Design review: a 76-residue minibinder against ribosomal protein bS6

The target is small ribosomal subunit protein bS6 from Candidatus Saccharibacteria bacterium, possibly one domain of it. bS6 is a component of the small ribosomal subunit.

Target sequence: MNKYELAVLYHPDLEVDLDKGEMRVKKIIDDNKGKIVDTDIWGKKKLAYPINKLESAVYVFYTVELNPTVLAKIEATLNITDEVIRYLIVKIDEKEQAKIKELKETAEKKKAQQVTENTQAQEETEE

The site combines a strand face (E5, L9, D40, W42, K45, Y59, F61, R86 to L88), a loop (L47 to Y49) and a helix (I100, L103, K104, A107). It is greasy and aromatic in the middle, with acidic E5 and D40 and basic K45 and K46 among the strands. All structures and binding outcomes here were computed from modeled complexes of target and binder; none was measured.

Starting binder: GDDDAYYEMRVLSLPDENGKAGMSYKRAVITKKEMEEAMKEYKLEEVEREDENGTVIAQGSDKDAQYLFKFSLIAN

Folding the sequences together gives this model.
């Protein structure tokens, strides 16, 4: 199992019924023994250029866990899914994820250190 | 402070209607200065902001492609 990002542009009419599109994509993932581990809905945005004569799309980004062997089947099914205008599946770069994790840990250590320094200074003042 | 801020940049690039450019997506860790440079380089306009220091979604286009960016604060 690898982690992938699945970017989906849904037909703009799905803005008011997005669950319909998301259930179709979830079924495609589930039928291939995958798992959606995160969903990030960016919403309906205008297109600078039309796609399939459409002037907007609903953008949703999924983090999914998939066996690499099913990617071709998932893409083939997405290609014939009417609710999906465009999609892209990209393997998550573990180096980039490690950088993000390191930055978060450094930021948490900075916060903890600053709280300690503030608490220490306050105690000295109160003595 | 703000000068030490790091953002996660997520960029979706979509081809023009003629299909010359392929669809692409990338993620990168960038500084606040790099975010400001990207805003200028791609002539991005903010279309959504969660809060003053939070997530920003911005859009732009050129003759080859249209772009959707999401900048999310990771560390400050």
């Amino acid at each position: 199992m690898n982690k992938y990002e699945l970017a989906v542009l849904y037909h703009p009419d799905l803005e008011v019924d997005l669950d319909k599109g998301e259930m179709r994509v979830k079924k495609i993932i589930d039928d291939n023994k995958g798992k959606i581990v995160d969903t990030d809905i960016w919403g309906k945005k205008k297109l600078a250029y039309p796609i399939n004569k459409l002037e907007s799309a609903v953008y949703v980004f999924y983090t999914v866990e998939l066996n690499p062997t099913v990617l071709a089947k998932i893409e083939a099914t997405l290609n014939i899914t009417d609710e999906v205008i465009r999609y892209l599946i990209v393997k998550i770069d573990e180096k980039e994820q490690a950088k993000i994790k390191e930055l978060k840990e450094t930021a948490e250590k900075k916060k903890a250190q600053q709280v300690t320094e503030n608490t220490q200074a306050q105690e000295e003042t109160e003595e | 402070g703000d000068d030490d801020a790091y953002y996660e940049m997520r960029v979706l690039s979509l081809p023009d209607e003629n299909g010359k450019a392929g669809m692409s997506y990338k993620r990168a860790v960038i500084t606040k200065k790099e975010m400001e440079e990207a805003m200028k380089e791609y002539k991005l306009e903010e279309v959504e902001r969660e809060d003053e220091n939070g997530t920003v979604i911005a859009q732009g286009s050129d003759k080859d492609a249209q772009y959707l960016f999401k900048f999310s604060l990771i560390a400050n």

In the starting model, the binder's R10 and K70 both paired with the target's D40 and lay against its W42. R27 paired with E5, and E48 with K45. Y25 hydrogen-bonded to E5 and packed on F61. Q66 gripped the 47–49 loop, while V29 and I74 met the helix. Each mutant below was compared with the running best at that point.

1. Upon F69L and K70P, both on strand 5, the complex was predicted to form far less readily, so the start remained the running best. F69 had only grazed the target's W42, whereas K70 had paired with D40 and packed on W42. The mutant's modeled pose was too uncertain to read contacts from. Proline has no charge to offer D40, which probably hurt, but the two replacements were not separated.

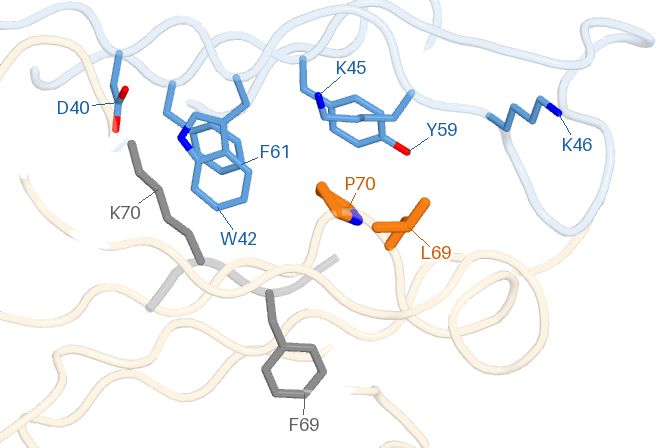
Close-up of F69L and K70P, laid onto the earlier design's pose, near target residues D40, W42, K45, K46, Y59 and F61; old side chains are gray, new ones orange and the target's residues blue. The close-ups each come from a single predicted structure, whose polar contacts are dashed; the discussion ignores those that don't recur across predictions.

2. With E8P (strand 1), E17D (loop) and R27M (strand 2) in place, the binder was predicted to underperform the running best by a wide margin, and was dropped. E8 had packed on the target's I100, E17 had sat at the edge of Y49 and P50, and R27 had paired with E5 while packing on I100. No reliable pose came back. Methionine cannot replace arginine's charge opposite E5, a likely part of the loss, though the proline may have contributed too.

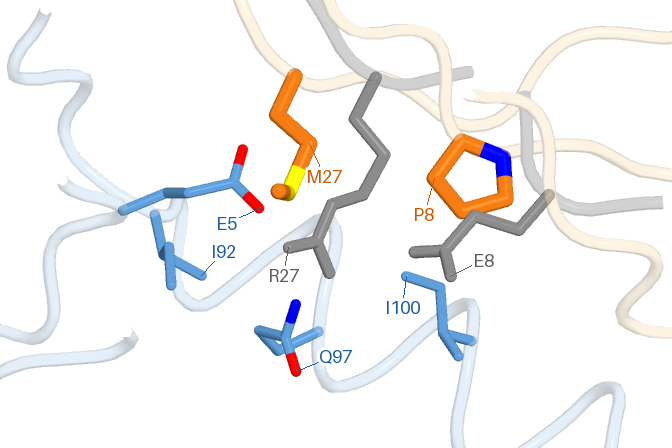
Close-up of E8P and R27M near target residues E5, I92, Q97 and I100.

3. Swap in K63Y (loop), Q66W and A75L (both strand 5), and the binder ended up weaker by prediction; the running best stood. Residue 63 had no lasting contact before or after. Q66 had packed on the target's L47, A48 and Y49 and hydrogen-bonded to the backbone of A48 and Y49. W66 still packed on the loop but lost those bonds, and L75 gained packing on T106, A107 and K110. The inference is that added bulk did not repay the lost polar contacts.

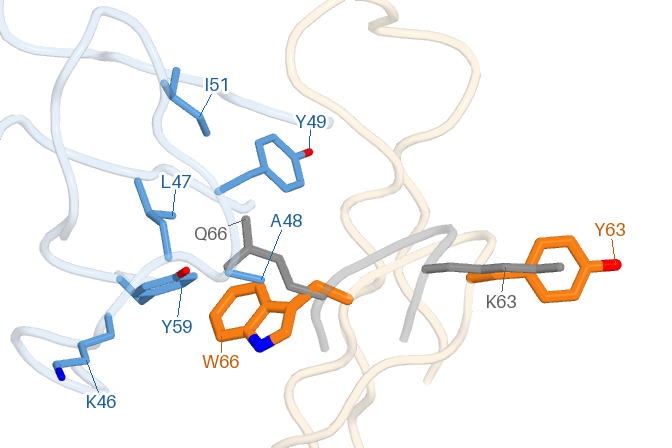
Close-up of K63Y and Q66W near target residues K46, L47, A48, Y49, I51 and Y59.

4. Here was the call for R10N (strand 1), S24L and A28G (both strand 2): predicted binding was far down, and the running best was kept. R10 had paired with the target's D40 and packed on W42; S24 and A28 had only brushed L88 and E96. The model gave no dependable pose. Asparagine is neutral, so losing the charge opposite D40 is a plausible cause, with the other two replacements unresolved.

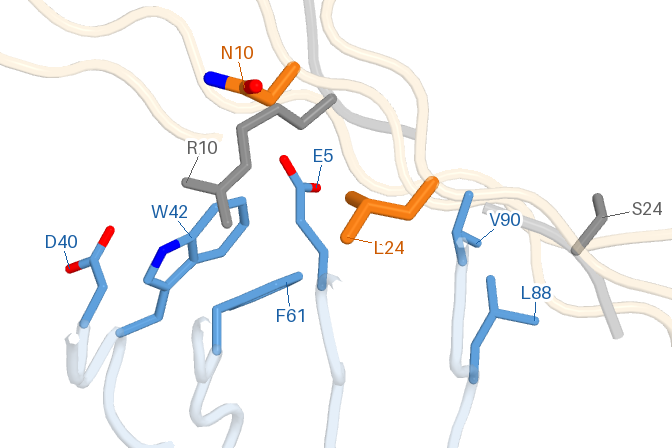
Close-up of R10N and S24L near target residues E5, D40, W42, F61, L88 and V90.

5. R10K, L14F and Y25W vs. the running best: far weaker, by prediction, and not carried forward. The contacts looked good on paper. K10 paired with the target's E5 and D40 and kept W42; F14 packed on L9, L47, I51 and Y59; W25 reached E5, W42, F61, L88 and V90. However, W25 lost the hydrogen bond that Y25 had made to E5. That may have mattered, but the contacts alone do not explain so large a drop.

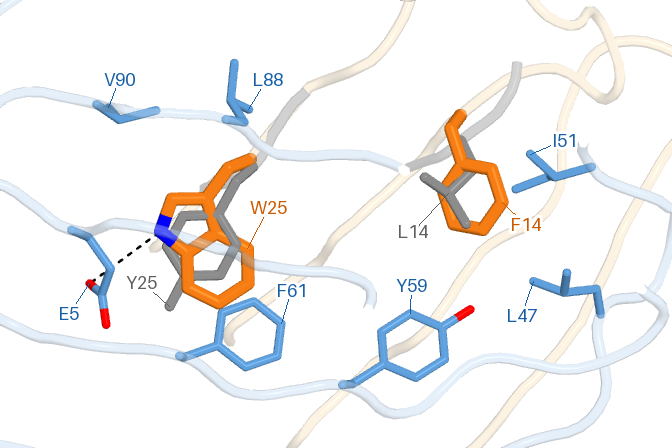
Close-up of L14F and Y25W near target residues E5, L47, I51, Y59, F61, L88 and V90.

6. In the event of D16Y (loop), Y25Q (strand 2) and A75M (strand 5), affinity for the target was expected to fall sharply, and the running best did not change. Y16 still packed on the target's Y49, and M75 gained packing on A107, K110 and K111. Q25 kept a hydrogen bond to E5 but no longer packed on F61. Glutamine has no aromatic ring to set against F61, a probable weakness here.

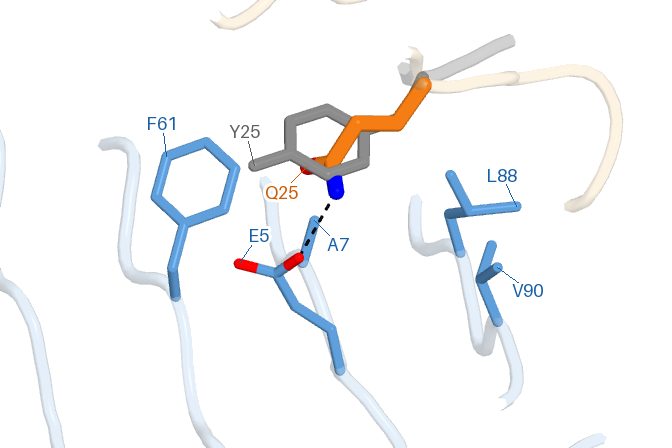
Close-up of Y25Q near target residues E5, A7, F61, L88 and V90.

7. Upon E8W (strand 1) and Q66S (strand 5), the complex was predicted to form less readily, leaving the running best in place. W8 still packed on the target's I100 and added a hydrogen bond to E96. S66 touched only A48, losing L47, Y49 and both hydrogen bonds to the loop backbone. Serine is probably too short to do glutamine's job, although E8W changed at the same time.

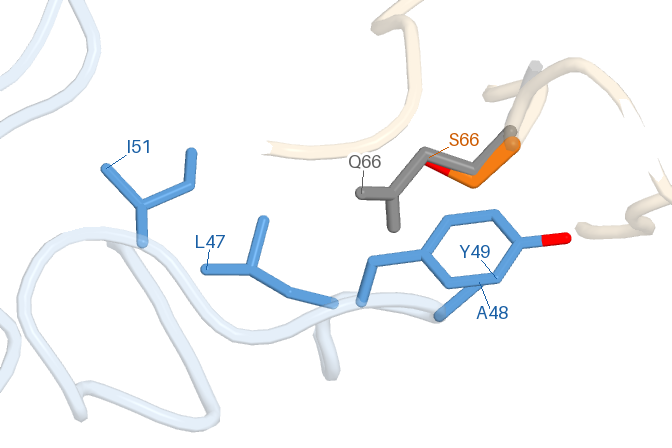
Close-up of Q66S near target residues L47, A48, Y49 and I51.

8. With Y6L (strand 1), V29I (strand 2) and E34Q (helix 1) in place, the binder was predicted to outperform the running best, and became the new one. Y6 had made no lasting contact; L6 packed on the target's L103. V29 had packed on I100 and L103; I29 kept both and added K99. Residue 34 touched nothing either way. More greasy surface against the helix is a reasonable explanation, though the share of each replacement is unknown.

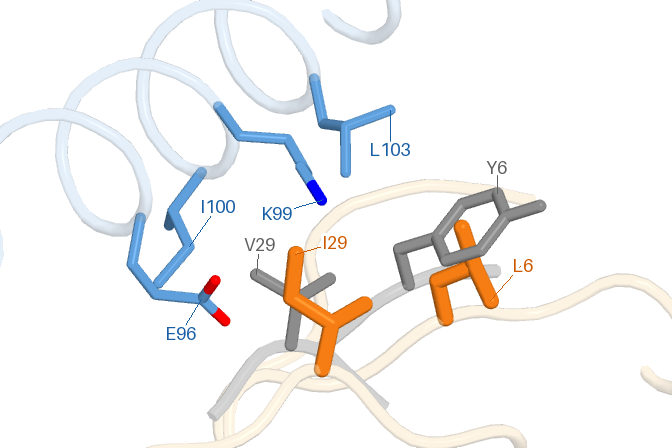
Close-up of Y6L and V29I near target residues E96, K99, I100 and L103.

9. Swap in V47I (strand 3) and K70T (strand 5), and the binder ended up much weaker by prediction; the mutant from paragraph 8 was retained. V47 had packed on the target's K45, but I47 held no steady contact. T70 still packed on W42 but could not pair with D40. Losing that charge pair is the likeliest single reason, with V47I as a possible accomplice.

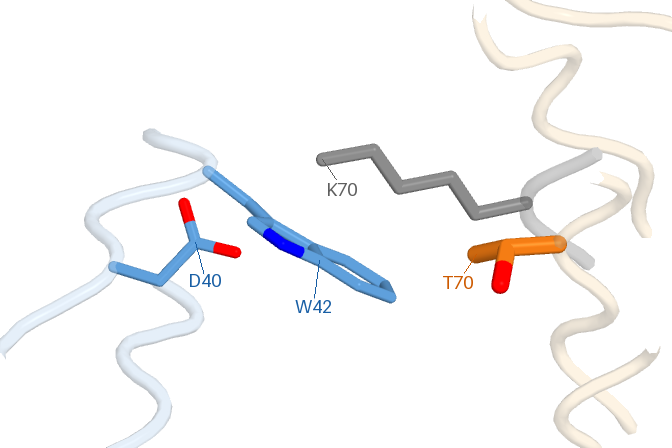
Close-up of K70T near target residues D40 and W42.

10. Here was the call for E46I, E50D (both strand 3) and G54K (strand 4): predicted binding was up, and all three were carried forward in a new running best. None of these positions had a lasting contact with the target before, and none gained one. The modeled interface therefore does not explain the gain, and nothing shows which replacement mattered.

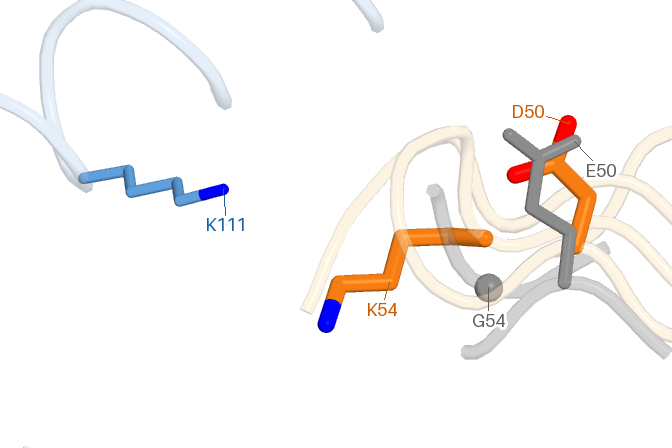
Close-up of E50D and G54K, with target residue K111 drawn.

11. R10A (strand 1), Y25M (strand 2) and K70Q (strand 5) vs. the running best: weaker, by prediction, and set aside. R10 had by then been pairing with both E5 and D40 of the target. A10 and Q70 kept packing on W42, but neither could form a salt bridge. M25 packed on E5, A7, F61 and V90 without the hydrogen bond to E5. Stripping two positive charges from an acidic patch probably cost more than the extra greasy contact returned.

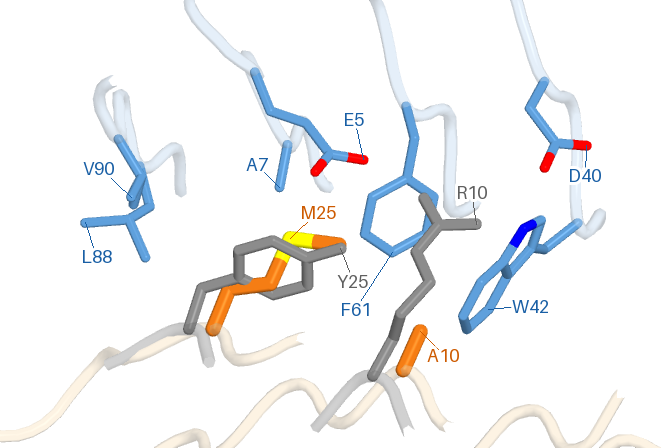
Close-up of R10A and Y25M near target residues E5, A7, D40, W42, F61, L88 and V90.

12. In the event of E17D (loop), G60A and S61Q (both strand 4), affinity for the target was expected to decrease, so the running best held. E17 had lightly touched the target's Y49 and P50; D17 touched R86 instead, just as lightly. Residue 60 had no steady contact, and Q61 packed on A48 more firmly than S61 had. These contacts give no clear reason for the decline.

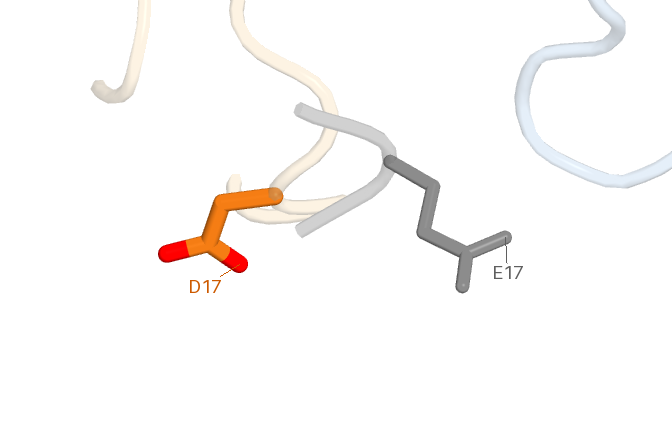
Close-up of E17D, with the old binder laid onto the new pose and no target residue close enough to be drawn.

13. Upon E8I (strand 1), Y25F (strand 2) and K70E (strand 5), the complex was predicted to form far less readily, and the mutant was discarded. I8 packed on the target's I100. F25 kept its packing on E5 and F61 but lost the hydrogen bond to E5, since phenylalanine lacks tyrosine's hydroxyl. E70 stayed on W42, yet placed a negative charge near the negative D40. That repulsion was probably a major penalty, though not an isolated one.

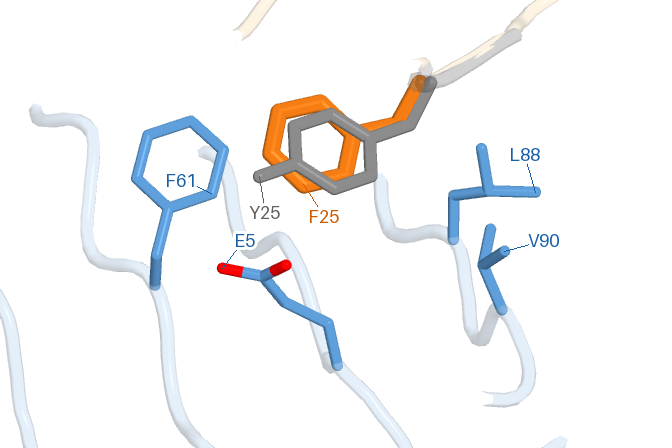
Close-up of Y25F near target residues E5, F61, L88 and V90.

14. With M23L (loop), K40S (helix 1) and E52D (loop) in place, the binder was predicted to underperform the running best, which was left unchanged. M23 had packed on the target's R86, Y87 and L88; L23 kept only L88. Residues 40 and 52 had no lasting contacts. The shorter reach of leucine may account for the loss.

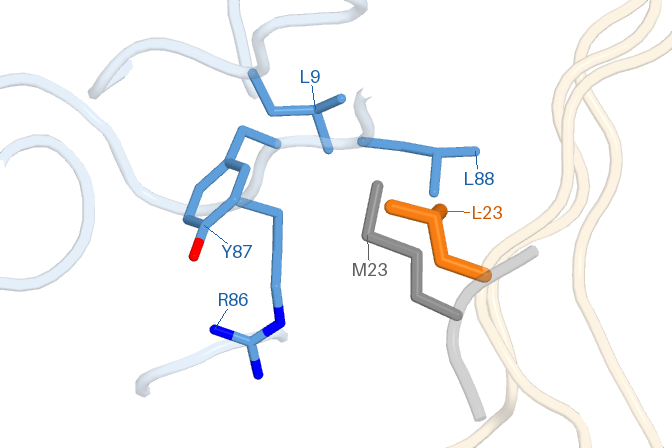
Close-up of M23L near target residues L9, R86, Y87 and L88.

15. Swap in D16P (loop) and L68I (strand 5), and the binder ended up stronger by prediction; both entered the new running best. D16 had made a backbone hydrogen bond to the target's Y49, whereas P16 packed on Y49. I68 held the same neighbors as L68: W42, K45 and Y59. Q66 also gained a backbone hydrogen bond to Y49. Proline's greasy ring may suit the tyrosine, but the two replacements were never tested apart.

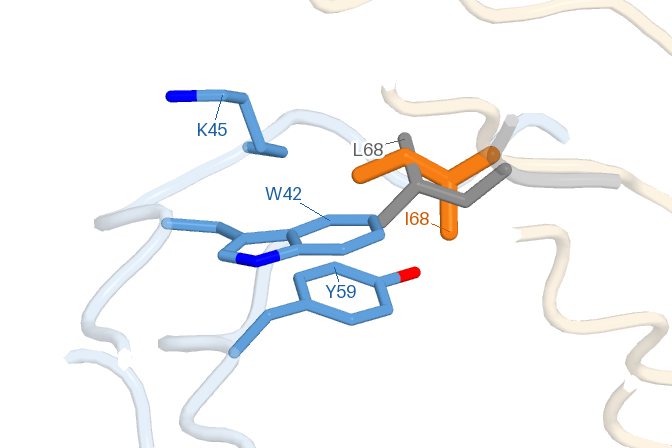
Close-up of L68I near target residues W42, K45 and Y59.

16. Here was the call for P16A (loop), Q66Y and F69Q (both strand 5): predicted binding was far down, and the running best was not replaced. A16 barely met the target's Y49. Y66 packed on L47 and A48 and hydrogen-bonded to the backbone of K46, but lost Q66's bonds to A48 and Y49. Q69 grazed W42 much as F69 had. Weaker contact with the 48–49 stretch, from two positions at once, is the likely reason.

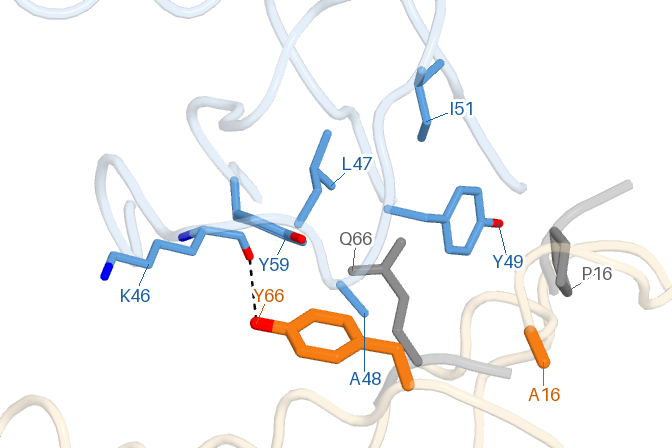
Close-up of P16A and Q66Y near target residues K46, L47, A48, Y49, I51 and Y59.

17. N18H (loop), E48K (strand 3) and A65G (strand 5) vs. the running best: weaker, by prediction, and not kept. E48 had paired with the target's K45; K48 only skimmed W42 and K45. H18 lightly touched R86, and G65 grazed Y49 as A65 had. Setting lysine near lysine swaps attraction for repulsion, which probably hurt.

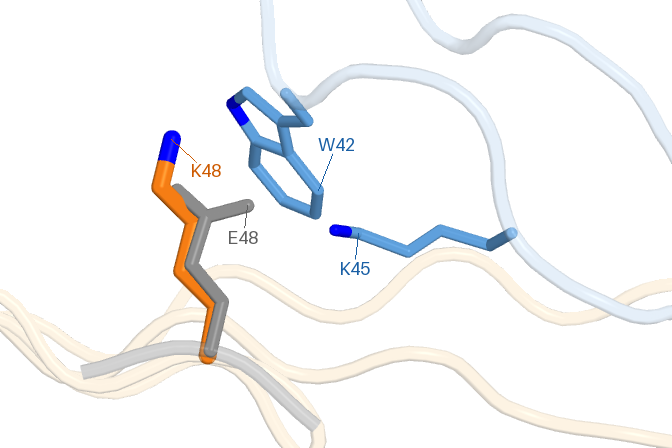
Close-up of E48K near target residues W42 and K45.

18. In the event of K20Y (loop), S24L (strand 2) and Q66W (strand 5), affinity for the target was expected to go down, and the running best survived. Y20 packed on the target's Y87 as K20 had, and L24 brushed L88 as S24 had. W66 packed on A48 and Y59 but gave up the hydrogen bonds to the loop backbone. With the other two contacts little changed, that loss is the most visible suspect.

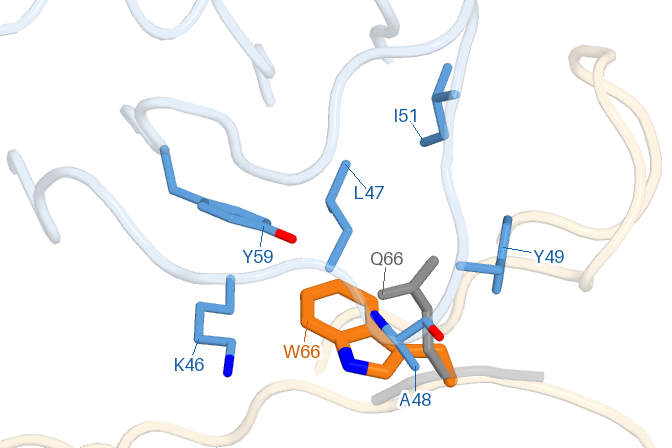
Close-up of Q66W near target residues K46, L47, A48, Y49, I51 and Y59.

The overall best was therefore the mutant from paragraph 15, which carries Y6L, D16P, V29I, E34Q, E46I, E50D, G54K and L68I. It was predicted to bind far better than the start.

Final binder: GDDDALYEMRVLSLPPENGKAGMSYKRAIITKKQMEEAMKEYKLEIVERDDENKTVIAQGSDKDAQYIFKFSLIAN

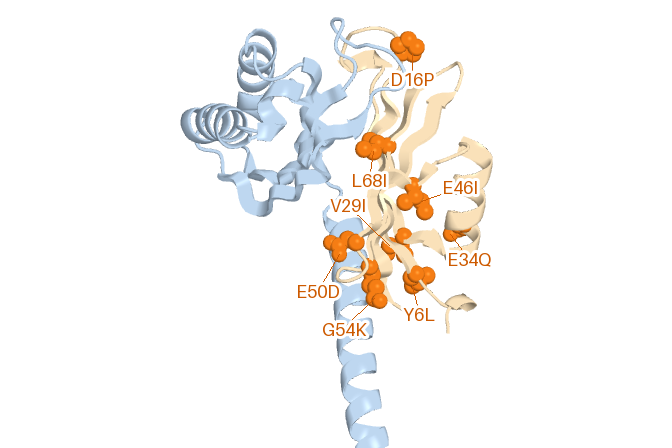
The whole final complex, with the target pale blue, the binder pale orange and the side chains that differ from the start shown as orange spheres.

What this target wants from a binder

The predictions favor positive charge facing the target's E5 and D40. Keep lysine at binder position 70: proline, threonine, glutamine and glutamate all lost there, always with companions. Keep arginine at 10 and 27 as well. Lysine at 10 preserved the charge pairs but was tried only alongside two other replacements, so its own effect is unknown. At 48, a negative side chain suits the target's K45, and lysine is best avoided.

Position 25 favors tyrosine, which combines an aromatic face for F61 with a hydrogen bond to E5. Tryptophan, glutamine, methionine and phenylalanine each gave up one of the two, and every mutant carrying them lost.

Position 66 favors glutamine, which is long and polar enough to bond with the loop backbone at A48 and Y49. Serine, tyrosine and tryptophan all lost those bonds. Do not trade them for bulk.

Against the helix, greasy side chains at 6 and 29 are favored, with leucine and isoleucine the current choices. Isoleucine at 68 and proline at 16 also belong to the best design, and methionine at 23 looks worth keeping for its reach across R86 to L88. These preferences rest on combined replacements.

Finally, more contact did not guarantee a better prediction, and one gain came with no new contact at all. Testing the grouped replacements singly would be the most useful next step.